# Designing a minibinder against Rotaria tektin

Target, tektin from Rotaria: MRQLGDRAKTLNIQKIIGNSRQKLERWREYCYKKVDCLFEQKCQELDQIVNERVGQRREELNRIHLKITELINAQETTCPDIDLL

Starting binder: MEEEIEENKEFYRELLEVFREIKDEIEEMLAEAEEFVENLEEIAEKLPEEDEDIIEELIEYFKEDPFAKLEELLEEIDEVIDELEELIEELE

Here is the predicted structure of the unmutated complex.
């Protein structure tokens, strides 16, 4: 009886250690996967923020460029002989 | 000019919020990892000393990877957060 109880206790302990090892490995894998997913998601959010900002600046520059073009065209009414070197 | 400064501050605040969200998620992962380690330590305490040592070695390995690596990442994220906060303060 005592030898049988000792063997069952040893098998139970071996199972506990094996389960603990397996849980630690799964947890490590979970951590890496979660960090990868988090980083991918947040990089997309950062890209969207930056692209929105660049788009706003580009529209402002386009409006300024259009206004400068209008001013240049108003000045160029009847001219010219730019070929005069 | 005040409008352009406010737009720049808002841009930095949007970036700052993303990094704060990353920080929060990593801190949550660290808290889960600490709780997991505490549960394993409780299990180990109930085992014979030889078997306790085996689990403690597994825990030490886990503390180096991924626990310490998550803490290093958190430090880098805090540096970015600090820089963004300084940029916002300079515009105020």
């Amino acid at each position: 009886m005592r030898q049988l109880g000792d063997r069952a206790k040893t098998l139970n302990i071996q199972k506990i250690i094996g389960n603990s090892r397996q849980k630690l490995e799964r947890w490590r894998e979970y951590c890496y996967k979660k960090v990868d997913c988090l980083f991918e998601q947040k990089c997309q959010e950062l890209d969207q923020i930056v692209n929105e900002r660049v788009g706003q600046r580009r529209e402002e520059l386009n409006r300024i460029h259009l206004k400068i073009t209008e001013l240049i065209n108003a000045q160029e009414t009847t001219c010219p002989d730019i070929d005069l070197l | 000019m005040e409008e352009e400064i406010e737009e720049n501050k808002e841009f930095y605040r949007e970036l700052l919020e993303v990094f704060r969200e990353i920080k929060d998620e990593i801190e949550e992962m660290l808290a889960e990892a600490e709780e997991f380690v505490e549960n394993l330590e409780e299990i180990a305490e109930k085992l014979p000393e030889e078997d306790e040592d085996i689990i403690e070695e597994l825990i030490e390995y886990f503390k180096e990877d991924p626990f310490a690596k998550l803490e290093e990442l958190l430090e880098e994220i805090d540096e970015v957060i600090d820089e963004l906060e300084e940029l916002i303060e300079e515009l105020e």

Every structure and every effect on binding described here comes from computation, not from experiment.

## The binder's second helix and adjoining loop

Step 1. Could D65I boost binding? Binder D65, in the loop before the third helix, hydrogen-bonds to target Y32.

Prediction: No, it likely reduces binding sharply, and the starting design remains the baseline. The variant cannot be placed on the target with confidence. Isoleucine's side chain cannot form that hydrogen bond, which may explain the loss.

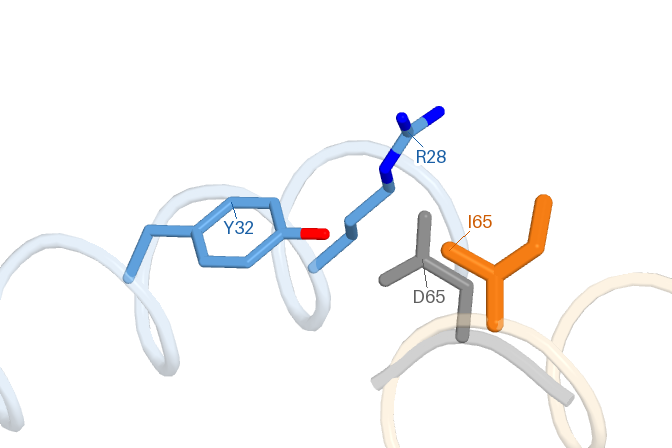
D65I beside target R28 and Y32, with the old side chain gray, the new one orange and target residues blue. Throughout, dashed lines are the polar contacts of just the one model drawn; only those that persist from model to model count as bonds in the text.

Step 2. Does the L58D variant hold onto the target as well as before? Binder L58, in the second helix, rests against target R21 and L24.

Prediction: Yes, and even better, so L58D enters the baseline. D58 gives up L24 but forms a salt bridge with R21, whose charge leucine could not complement. That pairing probably drives the gain. Binder I55 also reaches target S20, binder P66 meets target Y32, and binder D65 adds a backbone hydrogen bond with target R28.

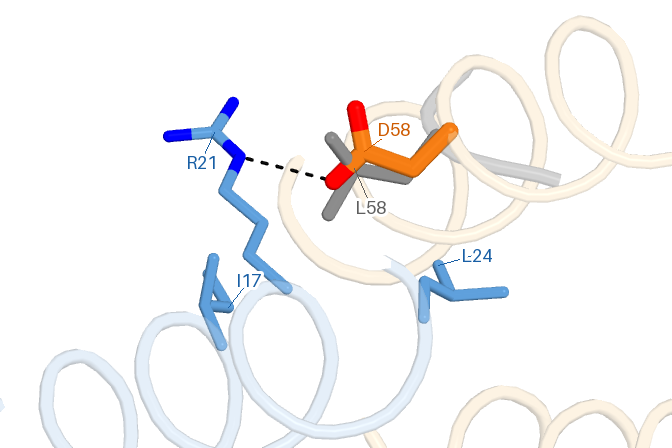
L58D with target I17, R21 and L24.

## Side chains along the first two helices

Step 3. Weaker or stronger: the binder with I22F? Binder I22, in the first helix, lies against target F39 and K42.

Prediction: Neither, and the baseline stands. F22 keeps K42 and trades F39 for L38, while binder V18 picks up target E45. One nonpolar contact seems to replace another.

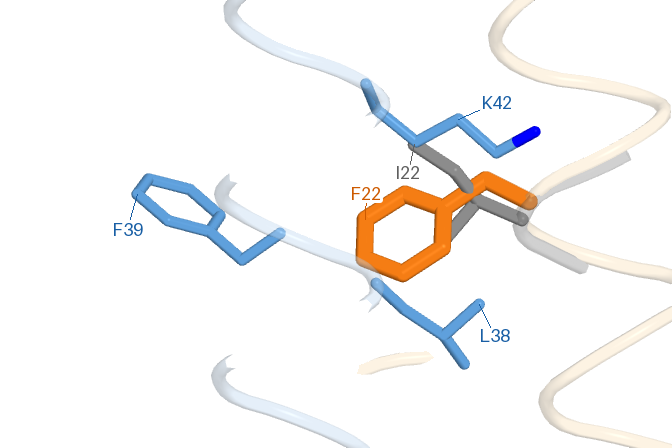
I22F with target L38, F39 and K42.

Step 4. Does E32G improve affinity? Binder E32, in the first helix, leans on target W27 and hydrogen-bonds to target Y30.

Prediction: No, affinity is steady, and E32 stays. Glycine loses the bond and only grazes W27, while binder M29 gains target Y30 and loses V35. The glutamate's contacts appear dispensable, or the shift makes up for them.

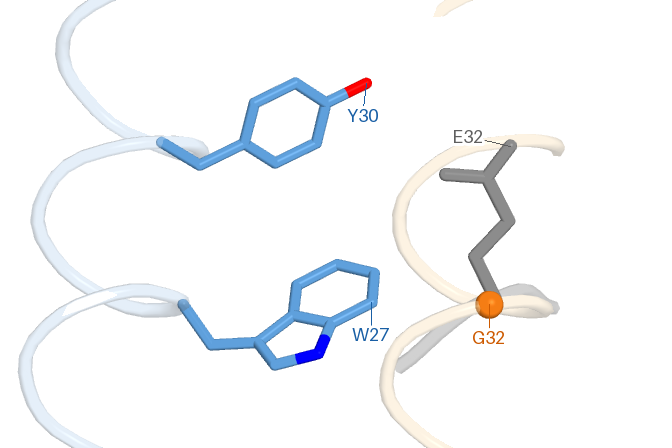
E32G with target W27 and Y30.

Step 5. Could N8D boost binding? Binder N8, early in the first helix, hydrogen-bonds to target R53 and R57.

Prediction: No, binding likely stays level, and N8 is kept. D8 forms salt bridges with both arginines, but binder E4 now sits near the similarly charged target E60. That repulsion may offset the gain, or the original bonds may already serve as well.

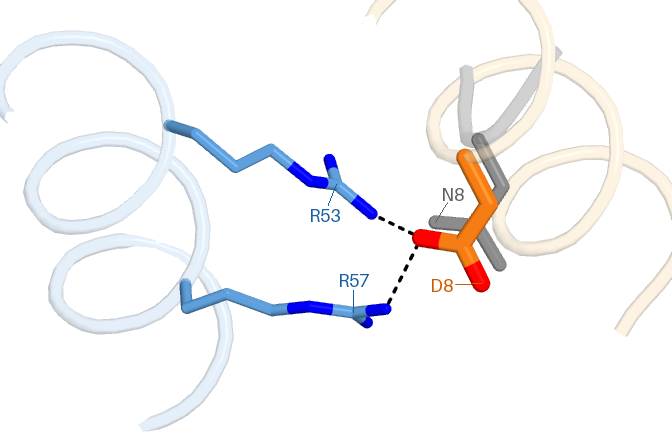
N8D with target R53 and R57.

Step 6. Does the Y61H variant hold on as well as before? Binder Y61, in the second helix, lies against target R28.

Prediction: Yes, just as well, and the baseline is unchanged. The smaller histidine ring hardly reaches R28, suggesting that this contact contributes little.

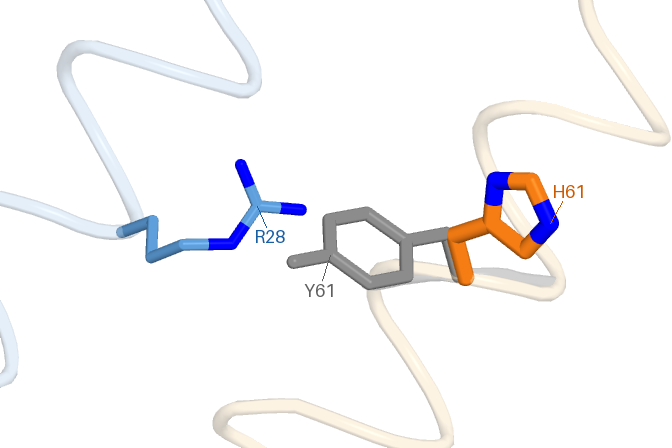
Y61H with target R28.

Step 7. Weaker or stronger: the binder with A33S? Binder A33, in the first helix, touches target W27.

Prediction: Neither, so A33 remains. Serine hydrogen-bonds to W27. Its hydroxyl must give up contact with water to do so, which may cancel the benefit.

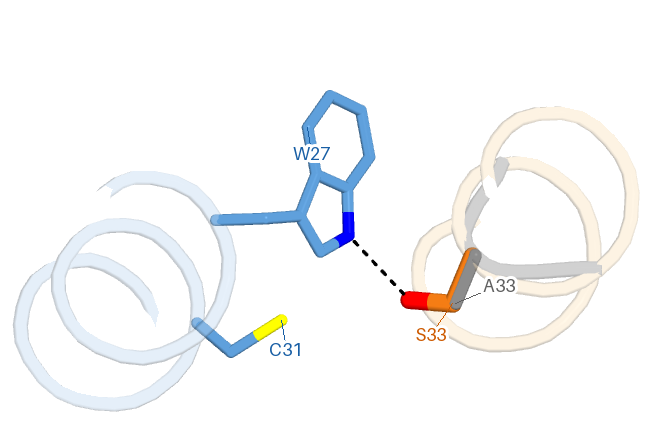
A33S with target W27 and C31.

Step 8. Does E14S improve affinity? Binder E14, in the first helix, rests on target I49.

Prediction: No, affinity is steady, and E14 stays. Serine still touches I49, so the contact apparently needs neither a long side chain nor a charge.

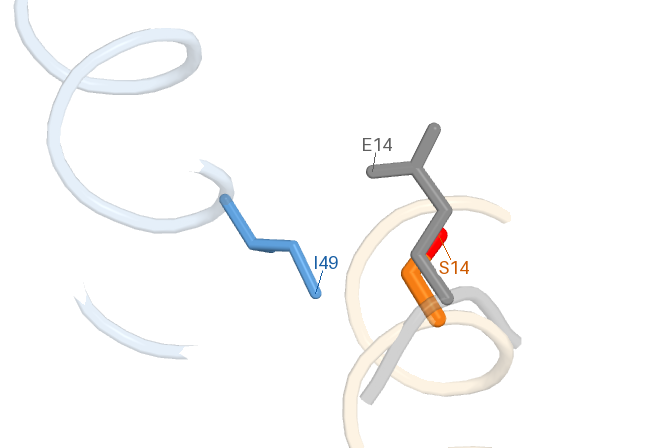
E14S with target I49.

Step 9. Could E14R boost binding? This reverses the charge of the same binder glutamate, which contacts target I49.

Prediction: No, binding likely stays level, and the baseline holds. R14 keeps I49 and adds a salt bridge to target E52, while binder A33 loses target W27. The new pair may be too exposed to water to add much.

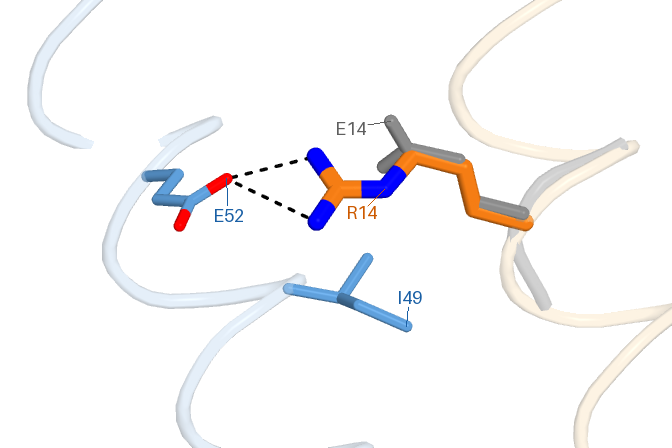
E14R with target I49 and E52.

## The loop facing target R28 and Y32

Step 10. Does the D65W variant hold on as well as before? In the baseline, binder D65 has a hydrogen bond to target Y32 and a backbone hydrogen bond with target R28.

Prediction: No, it holds on far less well and is set aside. W65 presses against both residues but makes neither bond. Among other shifts, binder E32 loses target W27 and binder P66 loses target Y32. Bulk appears to be a poor substitute for the polar contacts.

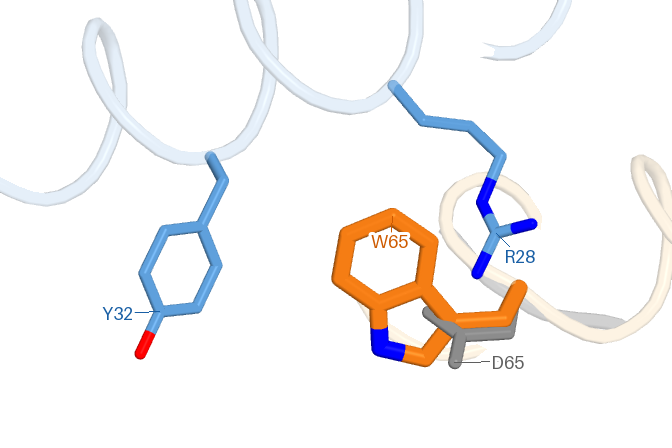
D65W with target R28 and Y32.

Step 11. Weaker or stronger: the binder with D65R? A long, positive side chain replaces the aspartate bonded to target R28 and Y32.

Prediction: Much weaker, so D65 stays. R65 finds no lasting partner on the target, and binder Y61 loses target R28. The missing bonds are again the likely cause, perhaps compounded by repulsion from R28.

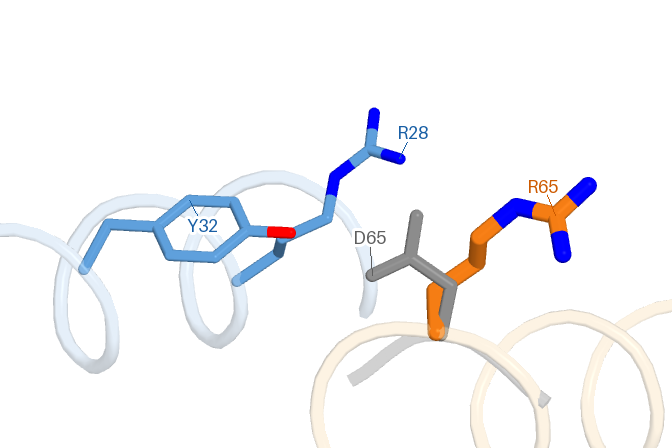
D65R with target R28 and Y32.

Step 12. Does D65V improve affinity? Valine is close in size to binder D65, which bonds to target R28 and Y32, but is branched and nonpolar.

Prediction: No, affinity drops steeply, and the baseline stands. V65 only brushes Y32, and binder I22, I55 and Y61 lose target F39, S20 and R28, respectively. With small, large and positive replacements all faring badly, the loop seems to depend on aspartate's hydrogen bonds, and possibly on the shape it gives the backbone.

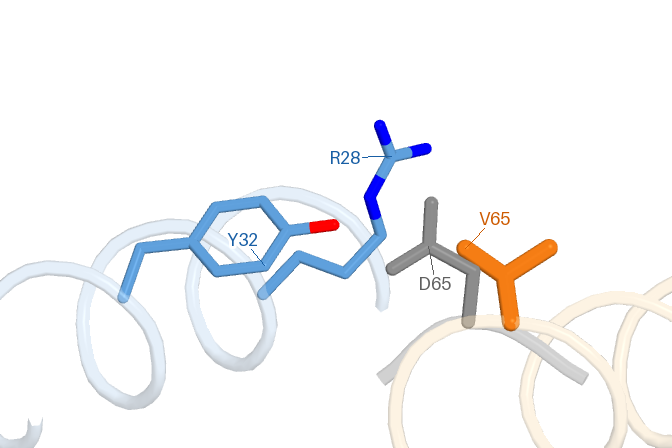
D65V with target R28 and Y32.

## The face of the first helix

Step 13. Could F36L boost binding? Binder F36 sits against target K23, L24 and W27.

Prediction: Yes, it likely boosts binding, and F36L joins L58D in the baseline. L36 keeps all three contacts, and binder M29, P66 and L70 now also meet target W27. The smaller nonpolar side chain probably lets the first and third helices close more snugly around the tryptophan.

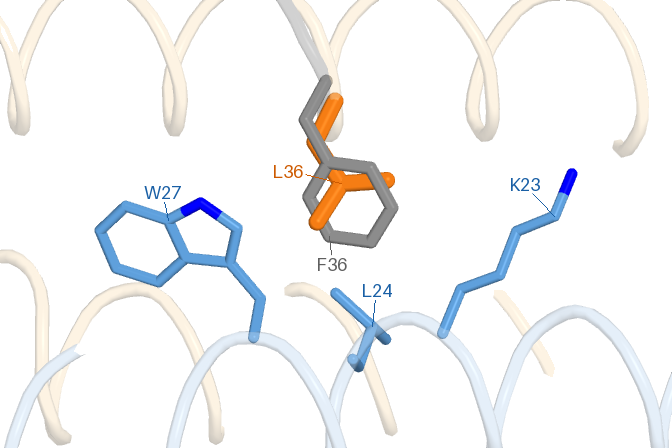
F36L with target K23, L24 and W27.

Step 14. Does the E14R variant of this baseline hold on as well as before? Binder E14 still touches target I49 and now lies near another negative charge, target E52.

Prediction: Yes, just as well, and E14 is retained. R14 keeps I49 and turns the repulsion into a salt bridge with E52. As before, charge here seems to count for little.

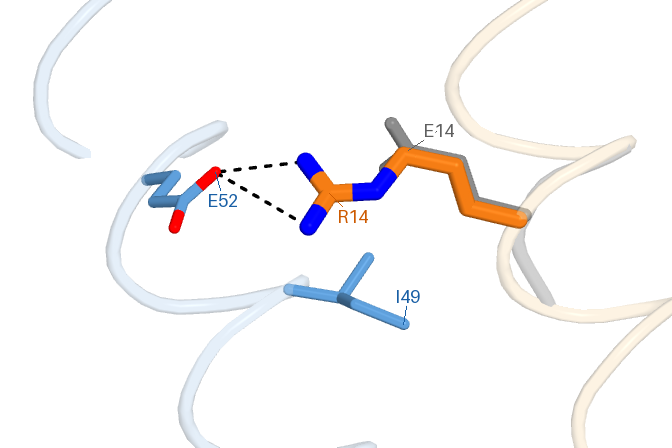
E14R with target I49 and E52.

Step 15. Weaker or stronger: this baseline with I22F? Binder I22 still contacts target F39 and K42.

Prediction: Neither, so I22 remains. The ring again swaps F39 for L38, and binder V18 gains target E45. Binder L73 also loses target F39, and binder E25 loses its salt bridge to target K34. The contacts seem to be rearranged with no net benefit.

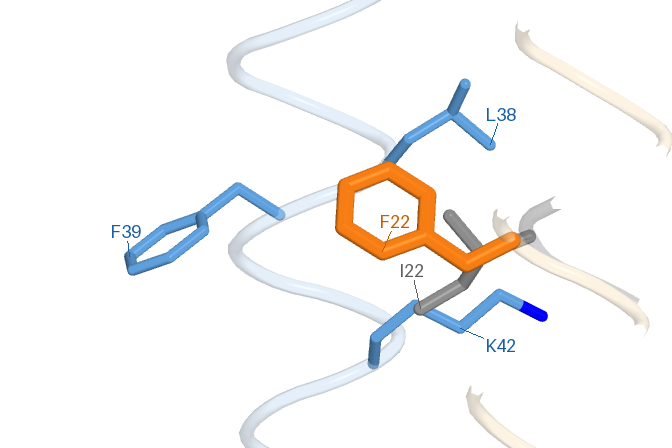
I22F with target L38, F39 and K42.

Step 16. Does E14D improve affinity? It shortens the binder glutamate that rests on target I49 near target E52.

Prediction: No, affinity is steady, and the baseline is unchanged. D14 keeps I49 and is no longer close to E52. Every residue tried here reaches I49, which may be all the position needs.

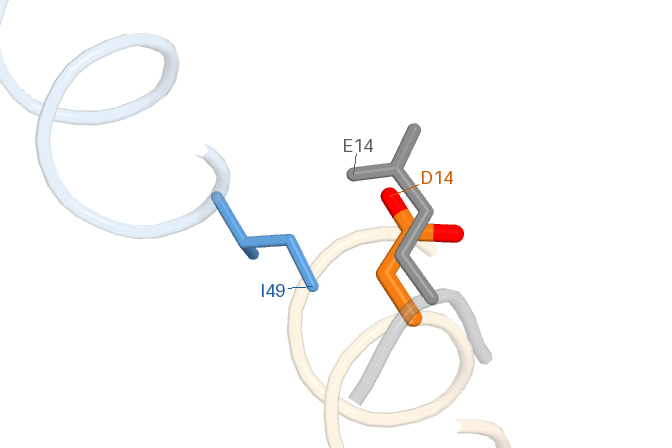
E14D with target I49.

Step 17. Could E21W boost binding? Binder E21 forms a salt bridge with target K42 but also sits near the negative target E45.

Prediction: No, it likely reduces binding, and E21 stays. W21 lies against target L38 and K42 without the salt bridge, and binder L15 loses target I49. The charge pair is probably worth more than the added nonpolar contact and the relief from E45.

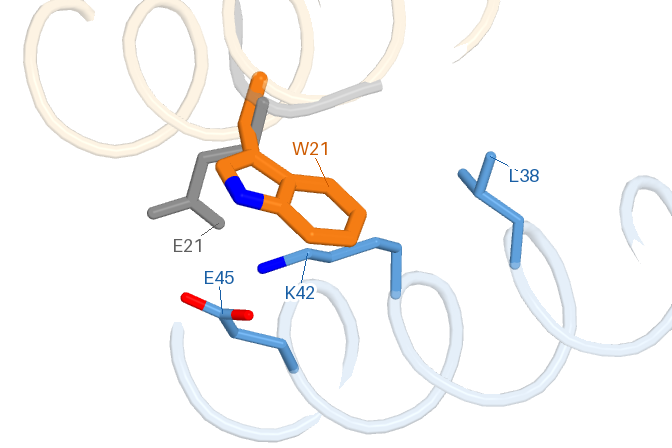
E21W with target L38, K42 and E45.

## The whole interface

The best design carries L58D/F36L. It is predicted to bind far better than the starting design, with a confidently modelled interface.

Final binder: MEEEIEENKEFYRELLEVFREIKDEIEEMLAEAEELVENLEEIAEKLPEEDEDIIEEDIEYFKEDPFAKLEELLEEIDEVIDELEELIEELE

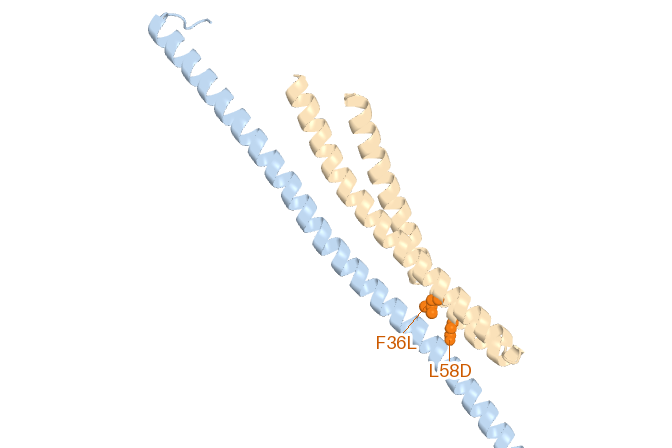
The final complex, with the target pale blue, the binder pale orange and the side chains that differ from the start as orange spheres.

The predictions favor a binder that covers the target's nonpolar helical surface and pairs with selected polar groups along it. Around target W27, they favor leucine over phenylalanine at binder position 36, with M29, P66 and L70 packed alongside. Binder F11, V18, F19, L40, I54, I55 and F62 supply further nonpolar contacts in the model, though none was varied.

Three acidic binder positions stand out: aspartate at 58 for target R21, glutamate at 21 for target K42, and above all aspartate at 65 for target R28 and Y32. The predictions argue against nonpolar or positive side chains at 65, and against tryptophan at 21.

Binder positions 8, 14, 22, 32, 33 and 61 tolerate the changes tried without gaining from them. An extra salt bridge or hydrogen bond does not by itself raise predicted affinity, and its value depends on where it sits.